# Interface mutations in a nanobody designed against a bacterial PIN domain protein

The starting design is a 115-residue nanobody (VHH) with no reliably predicted position on its target, a bacterial PIN domain-containing protein. Every structure and outcome here comes from computation, not laboratory measurement.

Target sequence: MKAVLLDSDIILDAMSDRIPFSDDAIRILNLCERREIHGLTTPVILSNLYYILRRLGMKHTHILDHFRNLLTNILFDIVEIDKKSILEAIDSDFSDFEDAIQNYSAEQHPEISIIITRNTKDYKESNIAVMSPKEFLNSLM

Starting nanobody: EVQLVESGGGLVQTGDSLRLSCAASGSTSLIVSMAWFRQAPGKQRELVARVRSDGSTDYADFAKVRFTISRDTAKQTVYLQMSSLRPEDTAVYYCAVRNSLRRYWGQGTQVTVSS

Predicted starting complex, target first:
Amino acid sequence: MKAVLLDSDIILDAMSDRIPFSDDAIRILNLCERREIHGLTTPVILSNLYYILRRLGMKHTHILDHFRNLLTNILFDIVEIDKKSILEAIDSDFSDFEDAIQNYSAEQHPEISIIITRNTKDYKESNIAVMSPKEFLNSLM
Amino acid sequence: EVQLVESGGGLVQTGDSLRLSCAASGSTSLIVSMAWFRQAPGKQRELVARVRSDGSTDYADFAKVRFTISRDTAKQTVYLQMSSLRPEDTAVYYCAVRNSLRRYWGQGTQVTVSS
């Protein structure tokens, strides 16, 4: 059973039906719901998603309904962010501090082996596999 | 589960207008977009128009001028107003709705435009 970290762009693509990316994102979330893979995300990603969805005009209560469905039916778990992973992010060569935090929290997690993101270049310093949605789906064939 | 009921198809003449309707029922609170697709004989199914939950729309190039998608959020119903119909618009038109996991399809409604 593969455990994967889903970057915010994957979840956003599915929730906003963003063409051309939404089809691959939805396929990955479908695998998570069926427990064919274990999908995880972070509290920081959820907070960023809320902000973005409000900017796109989605109502507060609808966002929370989507988050409840995501957490209850789709995601396996939330990755904890601790002082150690933040210190590793501070000391890293990542150019984006939030990406560093996501990366080191994922690396610390005992089961996560893959980060799925459309921005694979942003994770070039990662010690675990980083794949685009299409690369990940192709790897399952 | 989401159930879709389509209506409004039929046989019309070149230059006519036609309005397609699709009502969604069931678990509709998580719908993120509603759309119309079409499939002519021997061709792949193609997007005609989409409306997202934020009200934004996408149109295929062939539809931008002649077709209008709209929705009634209270009824969870999506409409396609088709104007200036041409024989090449002949196709089965499918309603589609999407949540973050699945796309649901209607059974399709035939639109036939005679010359």

Residues are numbered sequentially along each chain, not by an antibody scheme. All mutations are in the nanobody, and each variant is built from and compared with the current lead, the best design up to that point.

## 1. p.Arg50Met

Of the starting design and the p.Arg50Met variant, the better predicted binder is the variant. The nanobody now takes up a defined position, with Met50 in CDR2 resting against target Ile19. An uncharged, nonpolar side chain probably suits this hydrophobic neighbour better than arginine does, although there are no dependable Arg50 contacts to compare. The variant becomes the current lead.

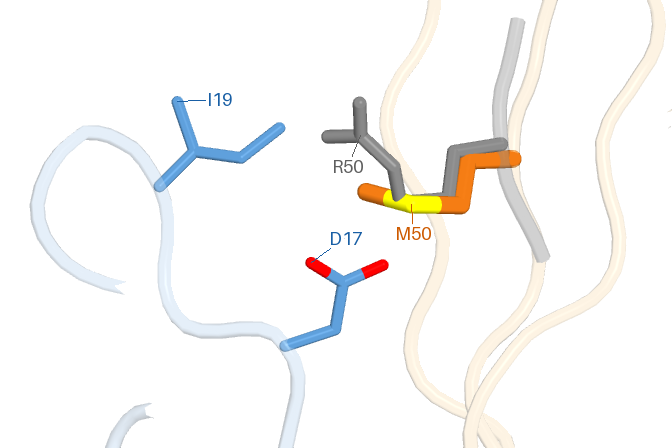
The p.Arg50Met site, with the old side chain in gray, the new one in orange, and target Asp17 and Ile19 in blue. Each close-up shows one of several predicted models, with close polar atoms joined by dashes; only those that persist from model to model count as bonds in the text.

## 2. p.Ser33Gln

In the model, p.Ser33Gln appears to impair binding severely. Ser33 in CDR1 lies against target Asp17 and hydrogen-bonds to it, whereas the glutamine variant cannot be placed reliably. Glutamine can also donate hydrogen bonds, so the likely difficulty is fitting a longer side chain so close to the aspartate. Ser33 is retained.

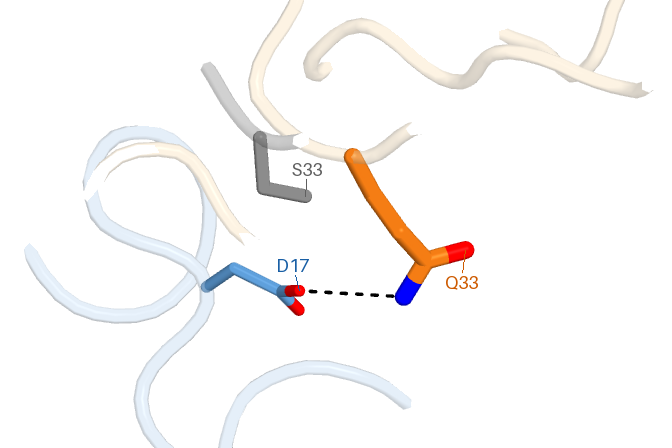
The p.Ser33Gln mutation beside target Asp17.

## 3. p.Leu30Ile

For the p.Leu30Ile variant, we expect weaker binding than the current lead's. Leu30 in CDR1 lies along a target helix, touching Asp65, His66 and Asn69, and with isoleucine no clear binding arrangement emerges. The two residues are the same size, which suggests that isoleucine's branch near the backbone fits poorly here. The lead keeps Leu30.

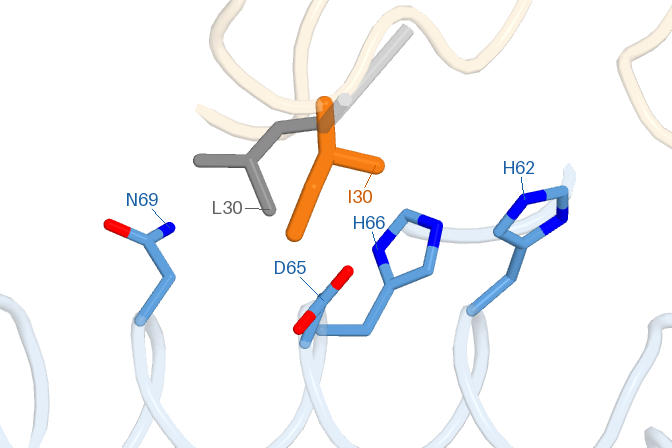
The p.Leu30Ile mutation with target His62, Asp65, His66 and Asn69.

## 4. p.Arg52Ala

Put simply, p.Arg52Ala is predicted to make the nanobody bind less tightly. Arg52 in CDR2 hydrogen-bonds to the backbone of target Ser16 and Asp17, where a helix gives way to a loop. Alanine's methyl group cannot make these bonds, which may explain why the variant has no settled position. The mutation is discarded.

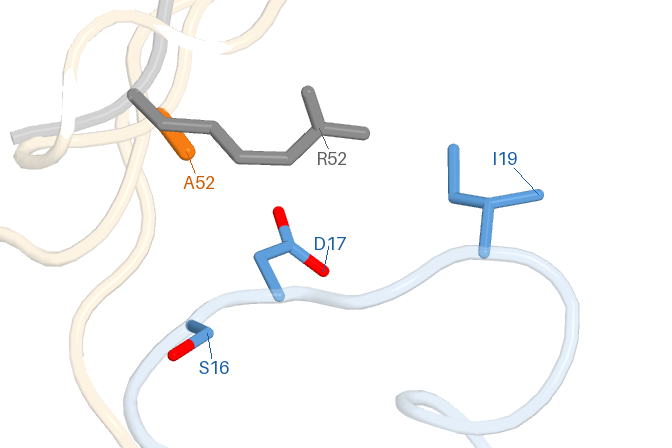
The p.Arg52Ala mutation with target Ser16, Asp17 and Ile19.

## 5. p.Ser29Leu

Turning to p.Ser29Leu, the prediction is that it hurts binding. Ser29 in CDR1 only grazes target His62, Asp65 and His66, yet with leucine the whole placement becomes uncertain. A larger nonpolar residue might disturb the loop, but such faint contacts do not establish a cause. Ser29 stays.

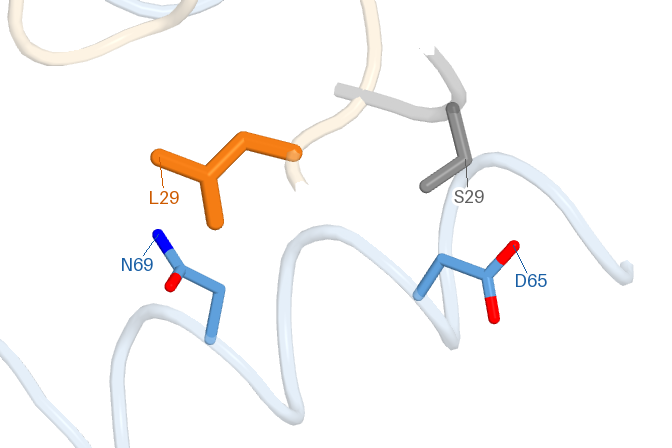
The p.Ser29Leu variant superimposed on the earlier design's pose, with target Asp65 and Asn69.

## 6. p.Met50Ile

Between the current lead and the p.Met50Ile variant, neither is clearly the better predicted binder. Ile50 rests against target Ile19, as Met50 does. This contact seems to need nonpolar surface more than a particular shape, since it accepts both a flexible chain and a branched one. The lead continues with Met50.

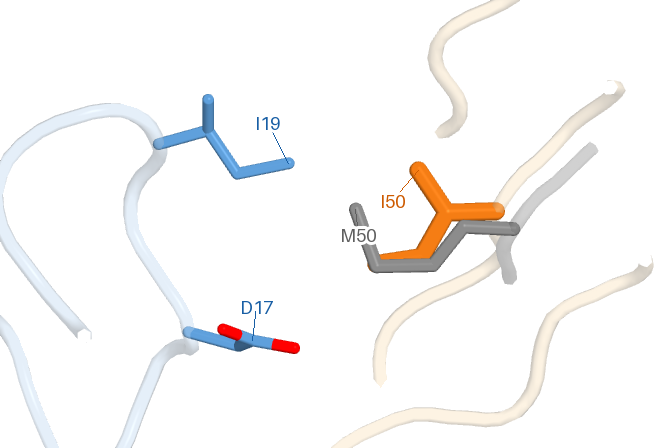
The p.Met50Ile mutation beside target Asp17 and Ile19.

## 7. p.Leu30Gly

The p.Leu30Gly mutation appears to have little effect on predicted binding. Glycine gives up leucine's contacts with target Asp65, His66 and Asn69, and the nanobody shifts. Its Val32 leaves target Met15, and its Arg102 loses a salt bridge to target Glu33.

In exchange, nanobody Leu47 meets target Ile19, nanobody Leu101 meets target Ile26, and nanobody Arg103 forms a salt bridge with target Asp17. These gains plausibly offset the losses, so a similar outcome can conceal a different interface. The lead retains Leu30.

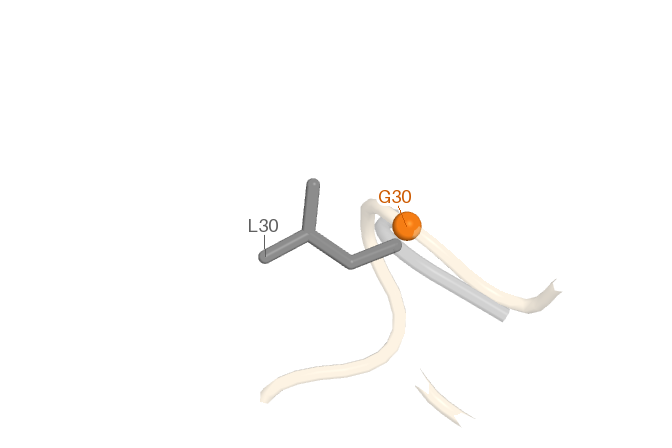
The p.Leu30Gly site with the old nanobody superimposed on the new pose and no target residue near enough to draw.

## 8. p.Arg52Pro

For p.Arg52Pro, binding is expected to be weaker than the current lead's. Proline cannot donate the hydrogen bonds that Arg52 makes to the backbone of target Ser16 and Asp17, and the variant finds no dependable orientation. Its ring may also constrain CDR2, but the setback with alanine suggests that losing arginine is reason enough. The lead is unchanged.

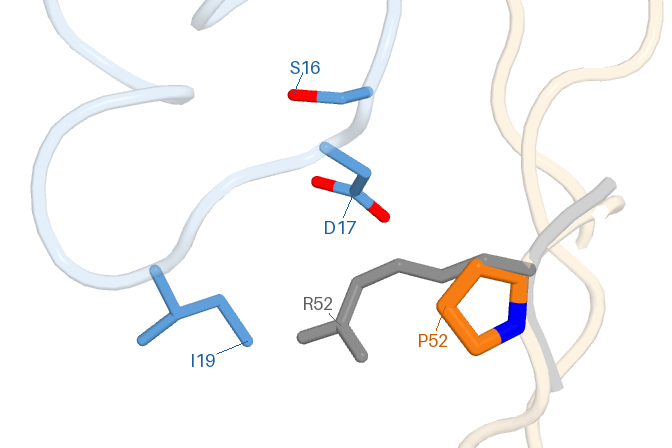
The p.Arg52Pro mutation with target Ser16, Asp17 and Ile19.

## 9. p.Arg52Ser

In short, p.Arg52Ser loosens the nanobody's predicted hold on the target. The modelled complex is again poorly defined. Serine has a hydroxyl donor but is probably too short to reach the backbone of target Ser16 and Asp17. Taken with alanine and proline, this points to a need for both length and hydrogen bonding. Arg52 is kept.

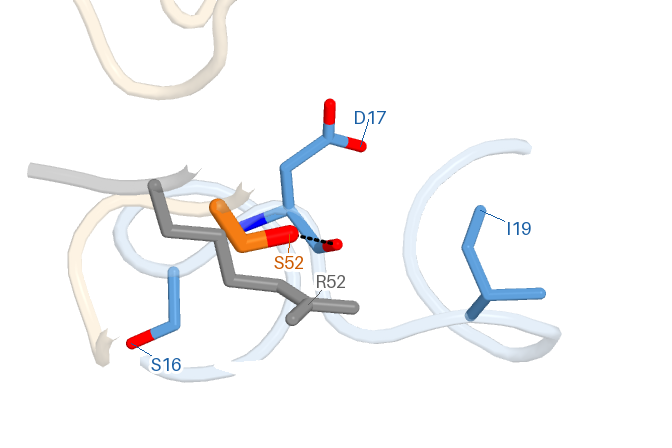
The p.Arg52Ser mutation with target Ser16, Asp17 and Ile19.

## 10. p.Ser33Tyr

As for p.Ser33Tyr, it hurts predicted binding badly. The serine that hydrogen-bonds to target Asp17 becomes a bulky aromatic residue, and no convincing complex results. Tyrosine keeps a hydroxyl but holds it much farther from the backbone. As with glutamine, hydrogen-bonding ability seems unable to make up for excess size. Ser33 remains.

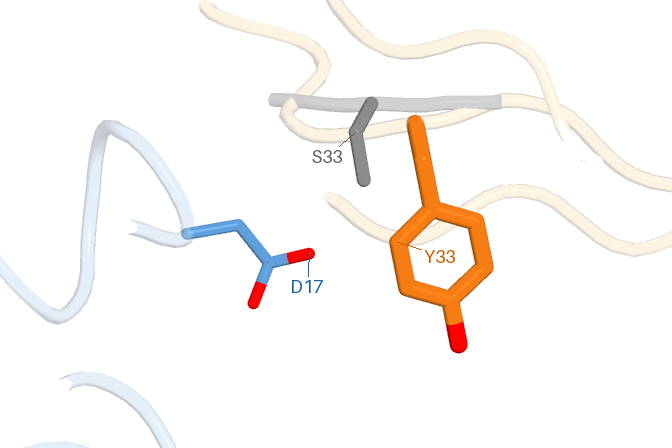
The p.Ser33Tyr mutation beside target Asp17.

## 11. p.Arg98Trp

Of the current lead and the p.Arg98Trp variant, the lead is by far the better predicted binder. Arg98 in CDR3 forms salt bridges with target Asp17 and Asp23 and leans on target Ile26. With tryptophan, the nanobody's position is unresolved. An indole ring offers nonpolar surface but no positive charge, and its rigid bulk probably suits this acidic site poorly. Arg98 is retained.

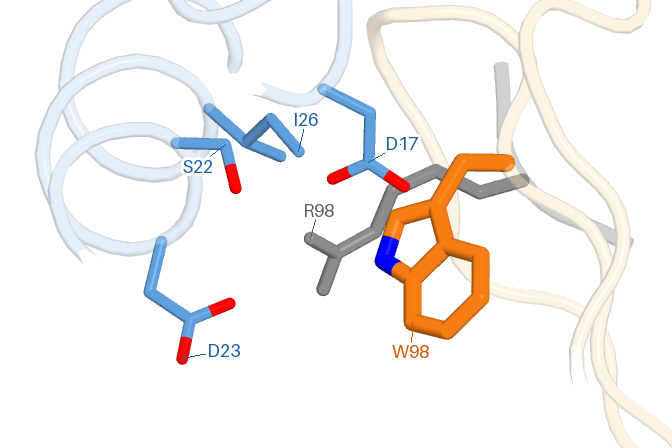
The p.Arg98Trp mutation with target Asp17, Ser22, Asp23 and Ile26.

## 12. p.Leu30Tyr

The p.Leu30Tyr mutation appears to impair modelled binding. Where leucine fits against target Asp65, His66 and Asn69, tyrosine leaves the nanobody without a trustworthy placement. Alongside isoleucine and glycine, this suggests that an ill-fitting side chain costs more here than having none, which lets the interface rearrange. Leu30 stays.

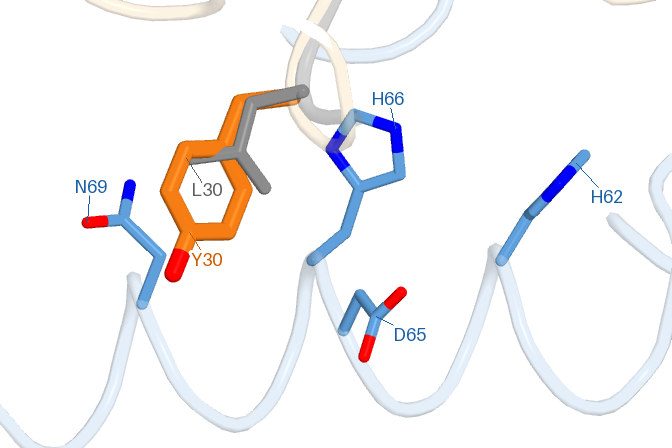
The p.Leu30Tyr mutation with target His62, Asp65, His66 and Asn69.

## 13. p.Asp54Phe

For the p.Asp54Phe variant, we expect much stronger binding than the current lead's. Asp54 in CDR2 touches only target Leu56, while Phe54 spreads across target Ser16, Leu56, Gly57 and Met58. Nanobody Val32 also gains contact with target Ser16 and Asp17.

The target's leucine and methionine offer a carboxylate no compensation for shedding water. A phenyl ring can instead bury their nonpolar surface, which probably underlies the gain. This variant, carrying Met50 and Phe54, becomes the current lead.

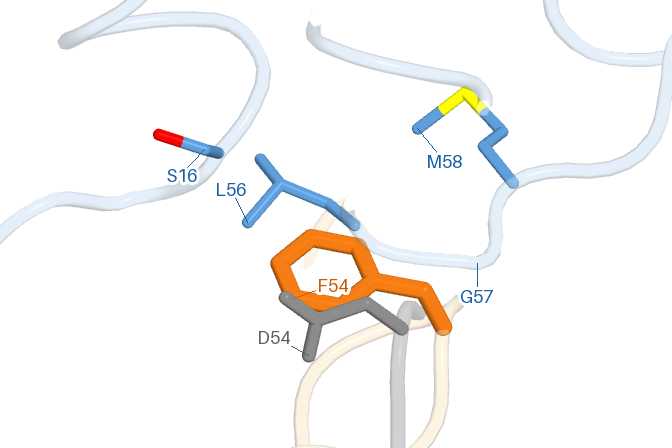
The p.Asp54Phe mutation with target Ser16, Leu56, Gly57 and Met58.

## 14. p.Ser100Gly

Put simply, p.Ser100Gly is predicted to make the nanobody bind more tightly. Ser100 in CDR3 only brushes target Ala14, Ile26, Leu29, Asn69 and Ile74, and Gly100 makes no consistent contact. Neighbouring nanobody Leu101 trades a backbone hydrogen bond to target Asn30 for packing against that residue. Nanobody Val32 loses contact with target Ser16, and nanobody Arg98 loses a hydrogen bond to target Ser22.

These changes do not readily explain the improvement. Glycine may relax the loop or remove a hydroxyl from mostly nonpolar surroundings. The variant becomes the current lead.

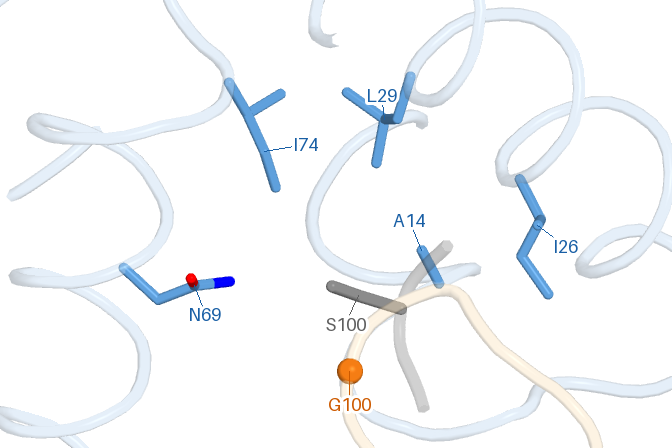
The p.Ser100Gly mutation with target Ala14, Ile26, Leu29, Asn69 and Ile74.

## 15. p.Arg103Leu

Turning to p.Arg103Leu, predicted binding is essentially unchanged. Arg103 in CDR3 has only marginal contact with target Asp17 and Asp23, and Leu103 has no lasting contact with the target. Nanobody Arg98 also loses its salt bridge to target Asp17, suggesting that this bridge is not the whole of Arg98's contribution. The mutation is not carried forward.

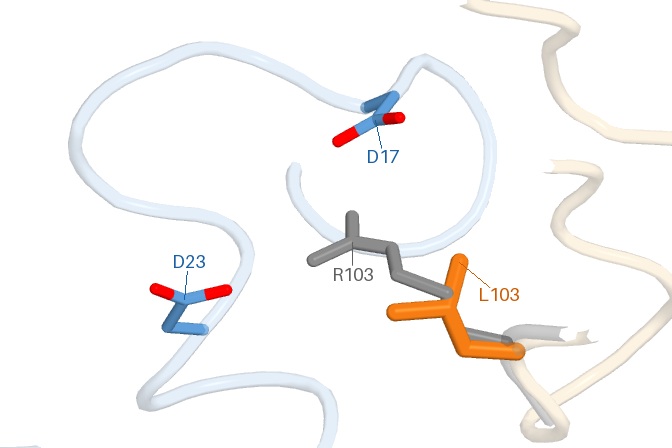
The p.Arg103Leu mutation with target Asp17 and Asp23.

## The best design

The best design overall is p.Arg50Met/p.Asp54Phe/p.Ser100Gly, from variant 14. It is predicted to bind far better than the starting nanobody, through a confidently modelled interface involving all three CDRs.

Final sequence: EVQLVESGGGLVQTGDSLRLSCAASGSTSLIVSMAWFRQAPGKQRELVAMVRSFGSTDYADFAKVRFTISRDTAKQTVYLQMSSLRPEDTAVYYCAVRNGLRRYWGQGTQVTVSS

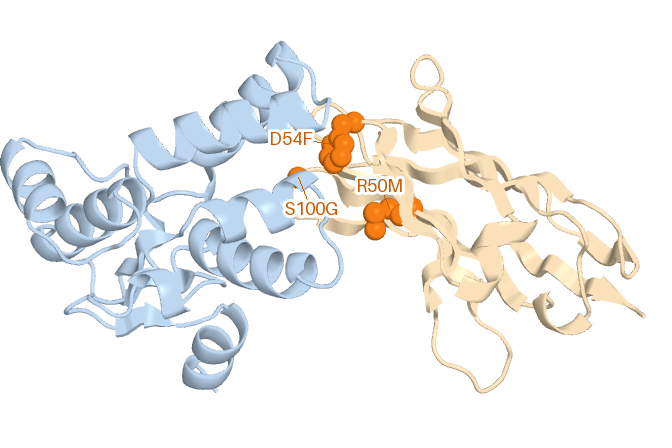
The final complex, with the target in pale blue, the nanobody in pale orange, and the side chains changed by p.Arg50Met/p.Asp54Phe/p.Ser100Gly as orange spheres.

## What this target wants from a binder

The predictions favor a polar centre built around target Asp17. Nanobody position 33 suits a small hydrogen-bonding serine, and position 52 suits an arginine long enough to reach the target backbone. At position 98 they favor arginine, which in the final design pairs with target Asp17, hydrogen-bonds to the backbone of target Ala14 and lies against target Ile26.

Around this centre, they favor nonpolar side chains: methionine or isoleucine at position 50 against target Ile19, and phenylalanine at 54 over target Leu56 to Met58. Leucine at 30 fits the target helix bearing Asp65, His66 and Asn69, although glycine is tolerated with a shift. Glycine is preferred to serine at 100, while 103 accepts arginine or leucine.

The remaining contacts come from positions never mutated here. Nanobody Ile31 makes a backbone hydrogen bond to target His62, and nanobody Val32 touches target Met15 and Asp17. In CDR3, Leu101 covers target Leu29, Asn30, Glu33 and Ile74, and Arg102 bonds to target Asn30 and Glu33.

The predictions disfavor larger side chains at nanobody position 33, short ones at 52, tryptophan at 98, leucine at 29, and isoleucine or tyrosine at 30. They also disfavor the original charged residues at 50 and 54, where the target presents nonpolar surface.